Target, an actinomycete 4,4'-diaponeurosporenoate glycosyltransferase (possibly one domain of it): MNARAHVVIPAHNEEQTLPRLLDALTADAAPGELEIVVVASACTDRTAAVAKAAGTTVLETAVPGKVTALQLGDEVLTGYPRLYVDADVVLSIHDVRALVEALAAPDIAMATPLPLLELDGLGPVVSRAHRAWAQLPSVRQSGVGSGVYALNEQGHALAFPLPDVLADDAWVHRAVPAERKIVVPEARSAVRPAATVRALVRRRARVRLGHRQLDQLGRPAQPGTESGLRTLSQLVRGGAVSVTEAASFSAVVLADRAIARFRRIRGNESEWSTDNTSRLISTHENRAR

Starting design, a 63-residue minibinder: MTKEEYEQKKEKFYKVAKKNHDIAVKFYKDHGLKFPLTFEEFYNLHSDFYYKMIAKILVKIYK

Folding the sequences together gives this model.
């Protein structure tokens, strides 16, 4: 039996979230339908044990880094299509099937689901900011922030091997031409929002730094991926986003830019490269790109 | 990792990079475009990180 899809799940201390993902992937799967590789990177909890108990292929490494984990998992695969799924999202076998079907089209190289945010119990600023974020063209038209990307052989060839980047998903999105990517509306990944304003500002800082790194590598952003404040005003005038939602997201963006400006004046701008090259980044903190 | 294992991973990386570059060139050509990187440029973009990474990695495989 040949697997219909090959899944790589980078995991760093995800003992609490990984079981839900693995259950969702396997619950209605046919025998042999999925090949699942979990890469447990620099874990100090039961992440590897959870993955082994679920019957997945498990790679363990003491070396931190999401890109390292993705590359290790990808290296052991021989088949296509390949899905790269963050350990803290939920994606079902039905979502996988929809992504695989979309990748069968001859002109498509990459497919992504839409993110489905769980906002219950979050404060009003965080909730409003995330609702505005969900309406951005980068999310709606490109599936940025879903924690999942699926590649057939052509898409894989454009994006892999991965370089040493903070934002692997942004690298992959920029590597595949816009007209060869599809957002699959019937596929949804359940994603966890940043729980606090501080966490959300930190997430925006990481997104900004990741994109700057990619610009320095000569891989520019594609048209329609801009998330600037001008886009928000257009969304407000069109009724897709309320004034308070736009204001909340804008405040987060401006807070990030102000902190970055303060750090540049003090000479602290380079610290991100040191931290990011040696740490596995939480998939939760990498969402919203 | 043994010296033999390290060299095997480097050889596999080279082969994957060559295959992927060939596929990317063909994919762009089939869609009326030119892939912007020569193989040398494509390979050099990725190889320094990969070689440093595999030199430091301990990996256990479970099924």
């Amino acid at each position: 039996m040949n697997a219909r899809a090959h899944v790589v799940i980078p995991a760093h201390n995800e003992e609490q979230t990984l079981p839900r993902l693995l259950d969702a992937l396997t619950a209605d799967a046919a025998p042999g339908e999925l090949e699942i590789v979990v890469v447990a990177s620099a874990c100090t909890d039961r992440t590897a044990a959870v993955a082994k108990a679920a019957g997945t292929t498990v790679l363990e490494t003491a070396v931190p880094g999401k890109v390292t984990a993705l590359q290790l998992g990808d290296e052991v695969l021989t088949g296509y299509p390949r899905l790269y799924v963050d350990a803290d999202v939920v994606l079902s076998i039905h979502d996988v099937r929809a992504l695989v079907e979309a990748l069968a089209a001859p002109d498509i190289a990459m497919a992504t689901p839409l993110p489905l945010l769980e906002l219950d119990g979050l404060g009003p600023v965080v909730s409003r900011a995330h609702r505005a974020w969900a309406q951005l063209p980068s999310v709606r038209q490109s599936g940025v922030g879903s924690g999942v990307y699926a590649l057939n052989e052509q898409g894989h060839a454009l994006a892999f091997p991965l370089p040493d980047v903070l934002a692997d998903d942004a690298w992959v999105h920029r590597a595949v031409p816009a007209e060869r990517k599809i957002v699959v509306p019937e596929a949804r990944s359940a994603v966890r929002p940043a729980a606090t304003v501080r966490a959300l500002v930190r997430r925006r800082a990481r997104v900004r730094l990741g994109h700057r790194q990619l610009d320095q590598l000569g891989r520019p952003a594609q048209p329609g991926t801009e998330s600037g404040l001008r886009t928000l005003s257009q969304l407000v005038r069109g009724g897709a986003v309320s004034v308070t939602e736009a204001a909340s997201f804008s405040a987060v963006v401006l807070a990030d830019r102000a902190i970055a400006r303060f750090r540049r004046i003090r000479g602290n701008e380079s610290e991100w490269s040191t931290d990011n090259t040696s740490r596995l980044i939480s998939t939760h903190e990498n969402r919203a790109r | 990792m043994t010296k033999e294992e390290y060299e095997q991973k480097k050889e596999k990386f080279y082969k994957v990079a060559k295959k992927n570059h060939d596929i990317a060139v063909k994919f762009y050509k089939d869609h009326g475009l030119k892939f912007p990187l020569t193989f040398e440029e494509f390979y050099n973009l990725h190889s320094d990180f990969y070689y440093k990474m595999i030199a430091k990695i301990l990996v256990k495989i479970y099924k």

The site spans two neighboring regions of the target. The binder's first helix lies mainly against target residues E153 to P161. Its second helix runs from the target's P161 loop to the helix bearing Q71 and E75, and its tail pairs with the target strand around E60.

All structures and outcomes here are computer predictions, based on how a model rates the interface, and none is a measurement. Each variant is compared with the parent, the best design so far.

Problem: Binder N20 sits in the first helix. What happens if it becomes phenylalanine?

Solution: With N20F, predicted binding is far weaker, and the parent stays. N20 hydrogen bonds to target H156 and the backbone of F160 while resting against A157. The variant cannot be placed reliably on the target, so its contacts are unknown. A large ring unable to make those hydrogen bonds probably fits this polar spot poorly.

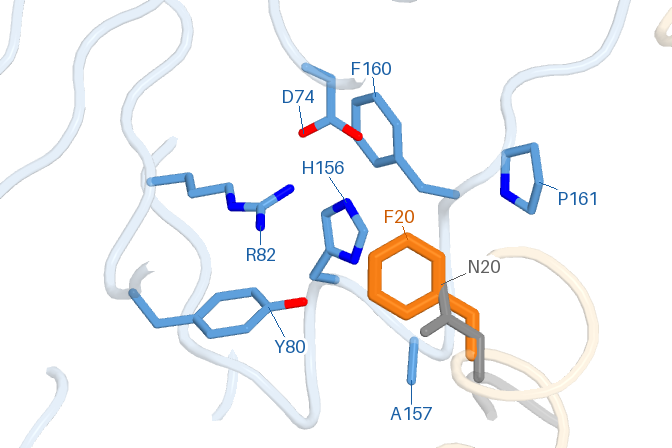
N20F laid onto the parent's pose, with the old side chain gray, the new one orange and target residues, including H156, A157 and F160, blue. Dashes in these pictures mark polar contacts in a single prediction; some don't hold up in repeat predictions, and the text doesn't count them.

Problem: How does alanine compare with I57 at the end of the binder's second helix?

Solution: I57A comes out ahead in the prediction and becomes the parent. I57 lies against target V63 and L72, whereas A57 only grazes T61 and V63. Elsewhere, binder Y62 gains a hydrogen bond to target E60, and binder N20 loses its bond to target H156. The smaller side chain may let the tail settle more comfortably beside the target strand.

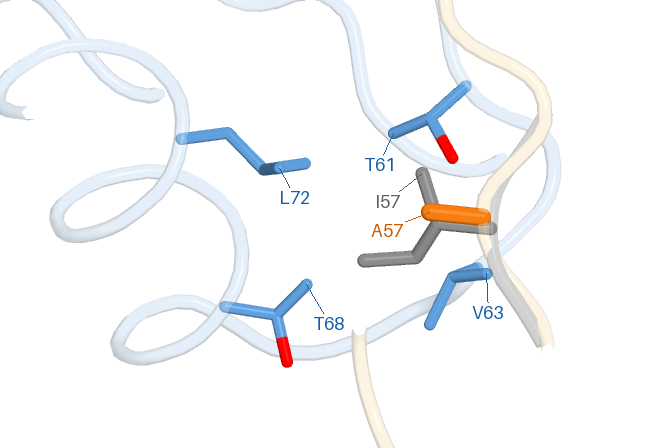
I57A with target T61, V63, T68 and L72.

Problem: Binder L37 lies in the loop between the helices. What does glutamate do there?

Solution: Predicted binding is stronger with L37E, and the mutation is kept. Leucine hardly reaches target R219, but glutamate forms a salt bridge with it. Pairing opposite charges where there was little contact is the likely benefit.

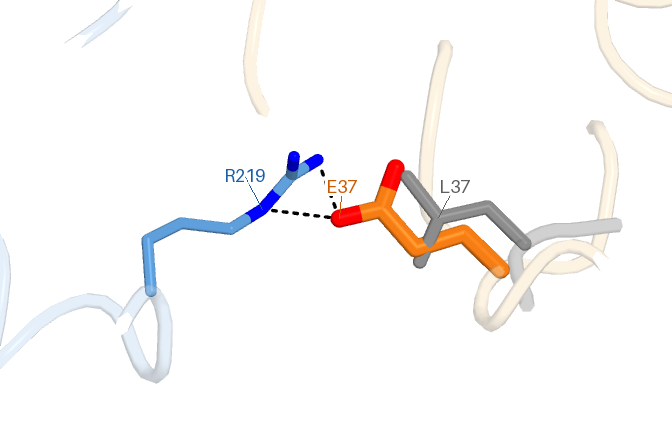
L37E beside target R219.

Problem: What follows when H46, in the binder's second helix, becomes arginine?

Solution: H46R comes out far ahead in the prediction and is carried forward. Both side chains lie against target P161 and hydrogen bond to its backbone. Arginine gives up histidine's packing with target P163 and W171 and sits near the like charge of R219. Meanwhile, binder N20 regains its bond to target H156, and binder L58 loses a backbone hydrogen bond to target T61. Arginine's long, flexible donor may meet the P161 carbonyl at a better angle, but the contacts alone do not explain so large a gain.

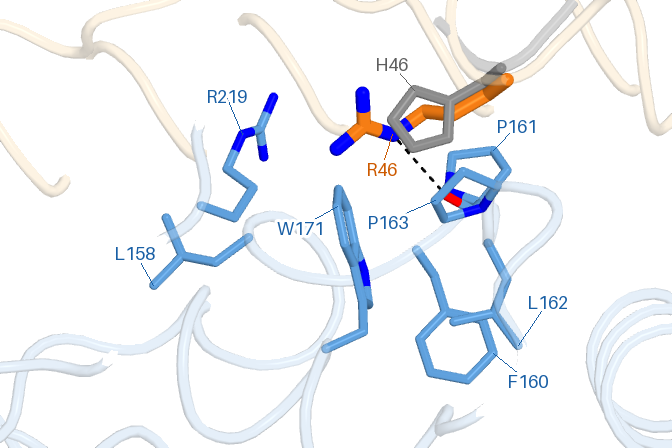
H46R among target residues including P161, P163, W171 and R219.

Problem: Binder H31 is near the end of the first helix. How does aspartate fare in its place?

Solution: H31D leaves predicted binding about the same, so the parent keeps H31. Histidine packs against and hydrogen bonds to target D107 and R180. Aspartate makes a salt bridge with R180 but approaches the negative target E179, and contact with target P177 passes from binder Y28 to F27. The gains and losses plausibly cancel.

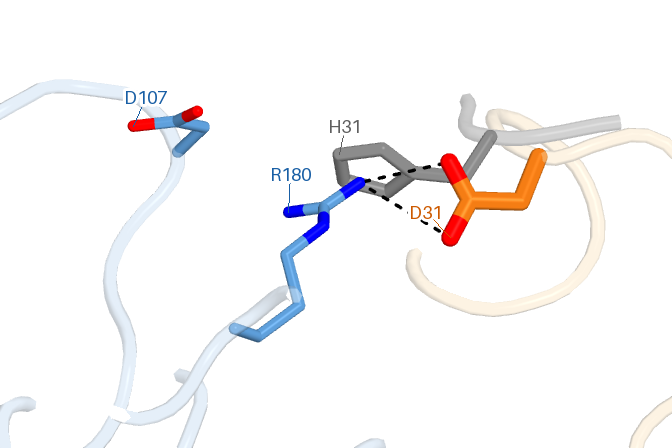
H31D with target D107 and R180.

Problem: What is the effect of valine in place of F49 in the binder's second helix?

Solution: F49V falls behind in the prediction and is dropped. The ring contacts target V67, P163 and D164, while valine reaches only the last two. Binder Y50 and M53 also lose their packing against target Q71. The larger side chain seems to bridge the target's loop and helix, helping to seat its neighbors.

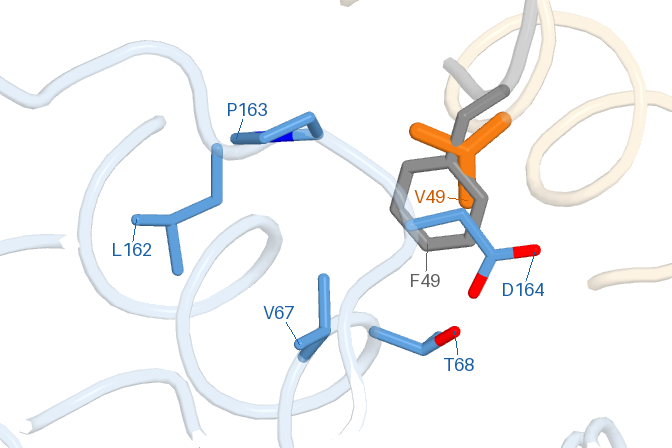
F49V with target residues including V67, P163 and D164.

Problem: K60 belongs to the binder's short strand. What if it is serine?

Solution: K60S is about level with the parent in the prediction and is not adopted. Either residue makes a backbone-to-backbone hydrogen bond with target E60. Strand pairing uses main-chain atoms, which probably explains why the side chain matters little.

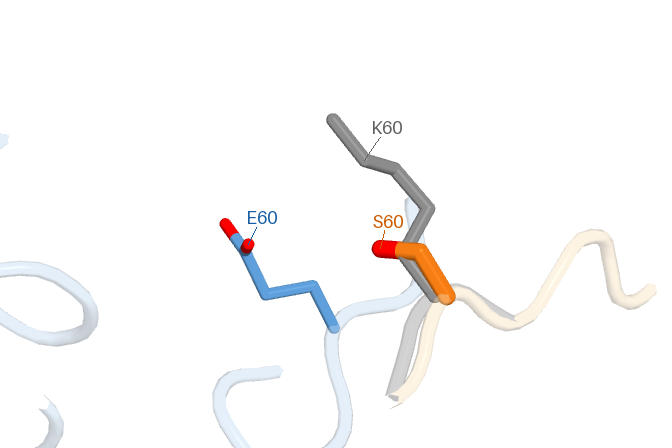
K60S beside target E60.

Problem: Binder K56 lies late in the second helix. How does phenylalanine do here?

Solution: Predicted binding hardly changes with K56F, and K56 stays. Both residues merely brush target V63, and binder F49 loses contact with target P163. The added hydrophobic surface apparently finds little to cover.

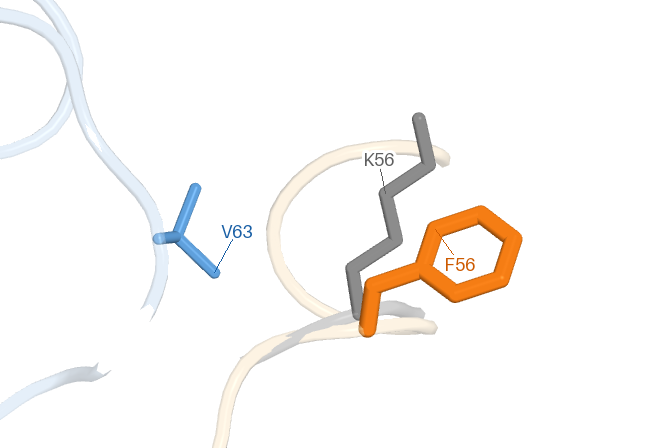
K56F beside target V63.

Problem: What happens when I23, in the binder's first helix, becomes asparagine?

Solution: I23N comes out roughly even in the prediction, leaving the parent in place. Isoleucine rests against target E153, Q154 and A157, whereas asparagine only skims E153 and A157. Binder F49 again slips off target P163. Packing on the largely polar patch around target E153 seems to contribute little.

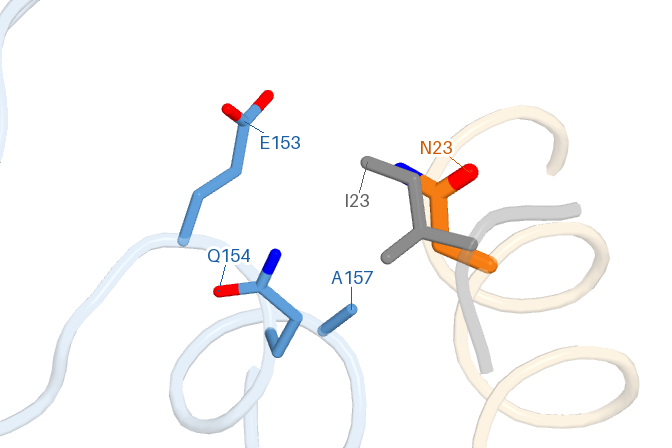
I23N with target E153, Q154 and A157.

Problem: Binder position 46 now holds arginine. How does leucine compare?

Solution: R46L makes predicted binding much weaker, so R46 remains. Leucine lies against target P161, L162 and P163, but its side chain cannot hydrogen bond to the P161 backbone. Histidine and arginine both make that bond, which suggests that the position needs a donor more than extra nonpolar contact.

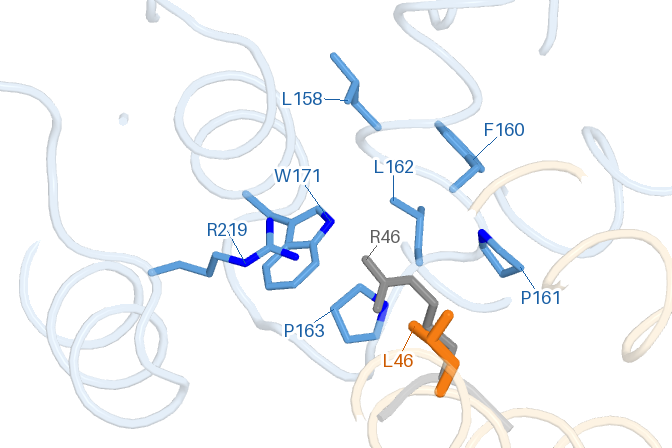
R46L among target residues including P161, L162, P163 and R219.

Problem: What does exchanging binder K56 for arginine do?

Solution: K56R gives about the same predicted binding and is not kept. Arginine settles against target V63, which lysine only grazes, with no evident benefit. As lysine, phenylalanine and arginine fare alike, this position looks peripheral.

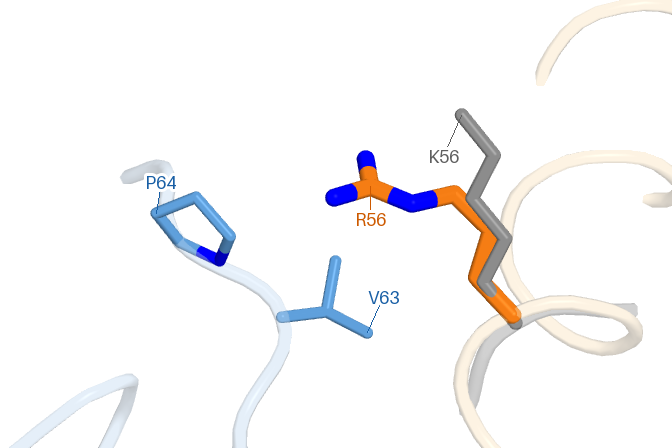
K56R with target V63 and P64.

Problem: Y62 sits in the binder's strand, near the end of the chain. What if it becomes asparagine?

Solution: The prediction puts Y62N about even with the parent, which keeps Y62. Tyrosine lies against target K52 and shares a backbone hydrogen bond with target V58, while asparagine holds no lasting contact. The contacts do not explain why this loss is tolerated, though the tip of the strand may simply add little.

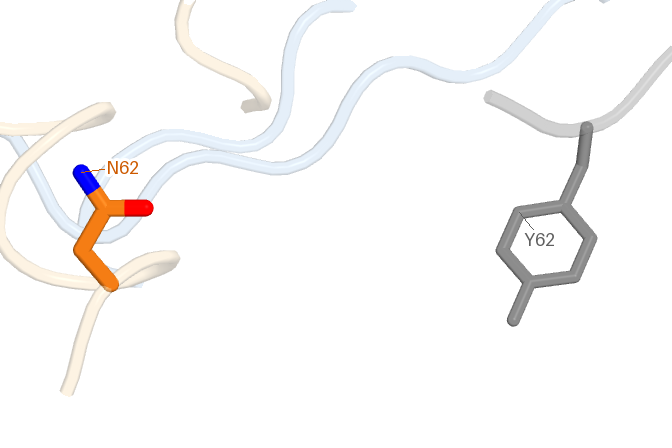
Y62N with the parent laid onto the variant's pose and no target residue near enough to draw.

Problem: How does the design respond to aspartate at A17 in the binder's first helix?

Solution: A17D comes out far behind in the prediction and is discarded. Alanine makes only glancing contact with target P161, and the variant has no dependable modelled placement. A larger, charged group probably lacks both room and water beside the proline. Aspartate is also a poorer helix former than alanine, which could add to the cost.

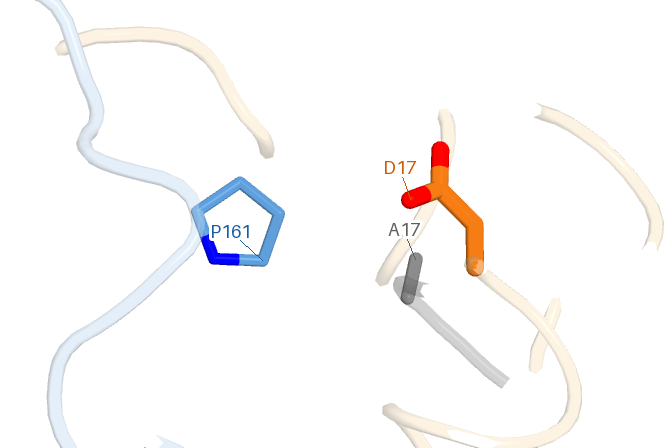
A17D laid onto the parent's pose, beside target P161.

Problem: Binder L58 lies in the loop leading to the strand. What does asparagine do there?

Solution: With L58N, predicted binding is stronger, and the variant becomes the parent. Leucine lightly touches target E60, T61 and A62, and asparagine brushes only E60. Next door, binder A57 gains a backbone hydrogen bond to target T61, while binder F49 loses contact with target P163. Asparagine readily adopts turn conformations, so the benefit may come through the shape of the backbone.

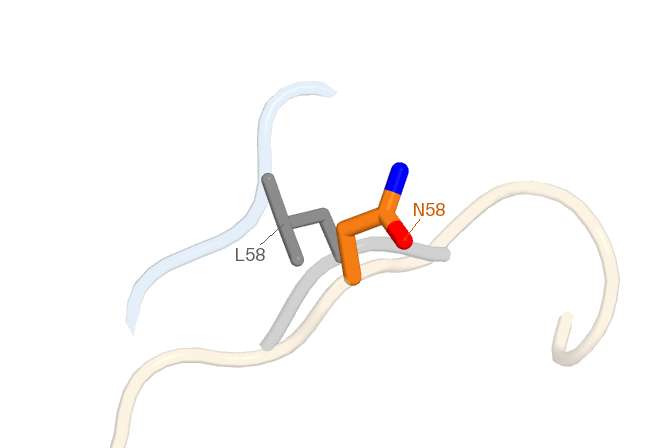
L58N, with no target residue near enough to draw.

The best design overall carries L37E+H46R+I57A+L58N. Its predicted binding is far stronger than that of the start, and its interface is modelled with confidence.

Final sequence: MTKEEYEQKKEKFYKVAKKNHDIAVKFYKDHGLKFPETFEEFYNLRSDFYYKMIAKANVKIYK

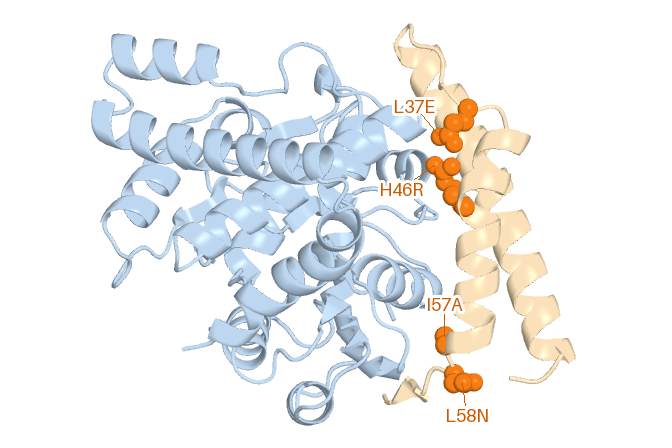
The whole final complex, with the target pale blue, the binder pale orange and the side chains of L37E+H46R+I57A+L58N as orange spheres.

The predictions favor a binder that fits closely around the target's F160 and P161 and offers hydrogen bonds to their backbone. On the binder, that means asparagine at 20, a donor at 46 (arginine does best of those tried) and a small residue such as alanine at 17. They also favor a large aromatic at binder position 49, reaching target V67, and an acid at 37, facing target R219. Where the binder's second helix turns into its strand, alanine at 57 and asparagine at 58 are preferred to bulkier hydrophobic residues.

Binder positions 23, 31, 56, 60 and 62 tolerate the mutations tried. The changes to avoid, going by predicted binding, are a bulky ring at 20, an acid at 17, a purely nonpolar side chain at 46 and a short one at 49.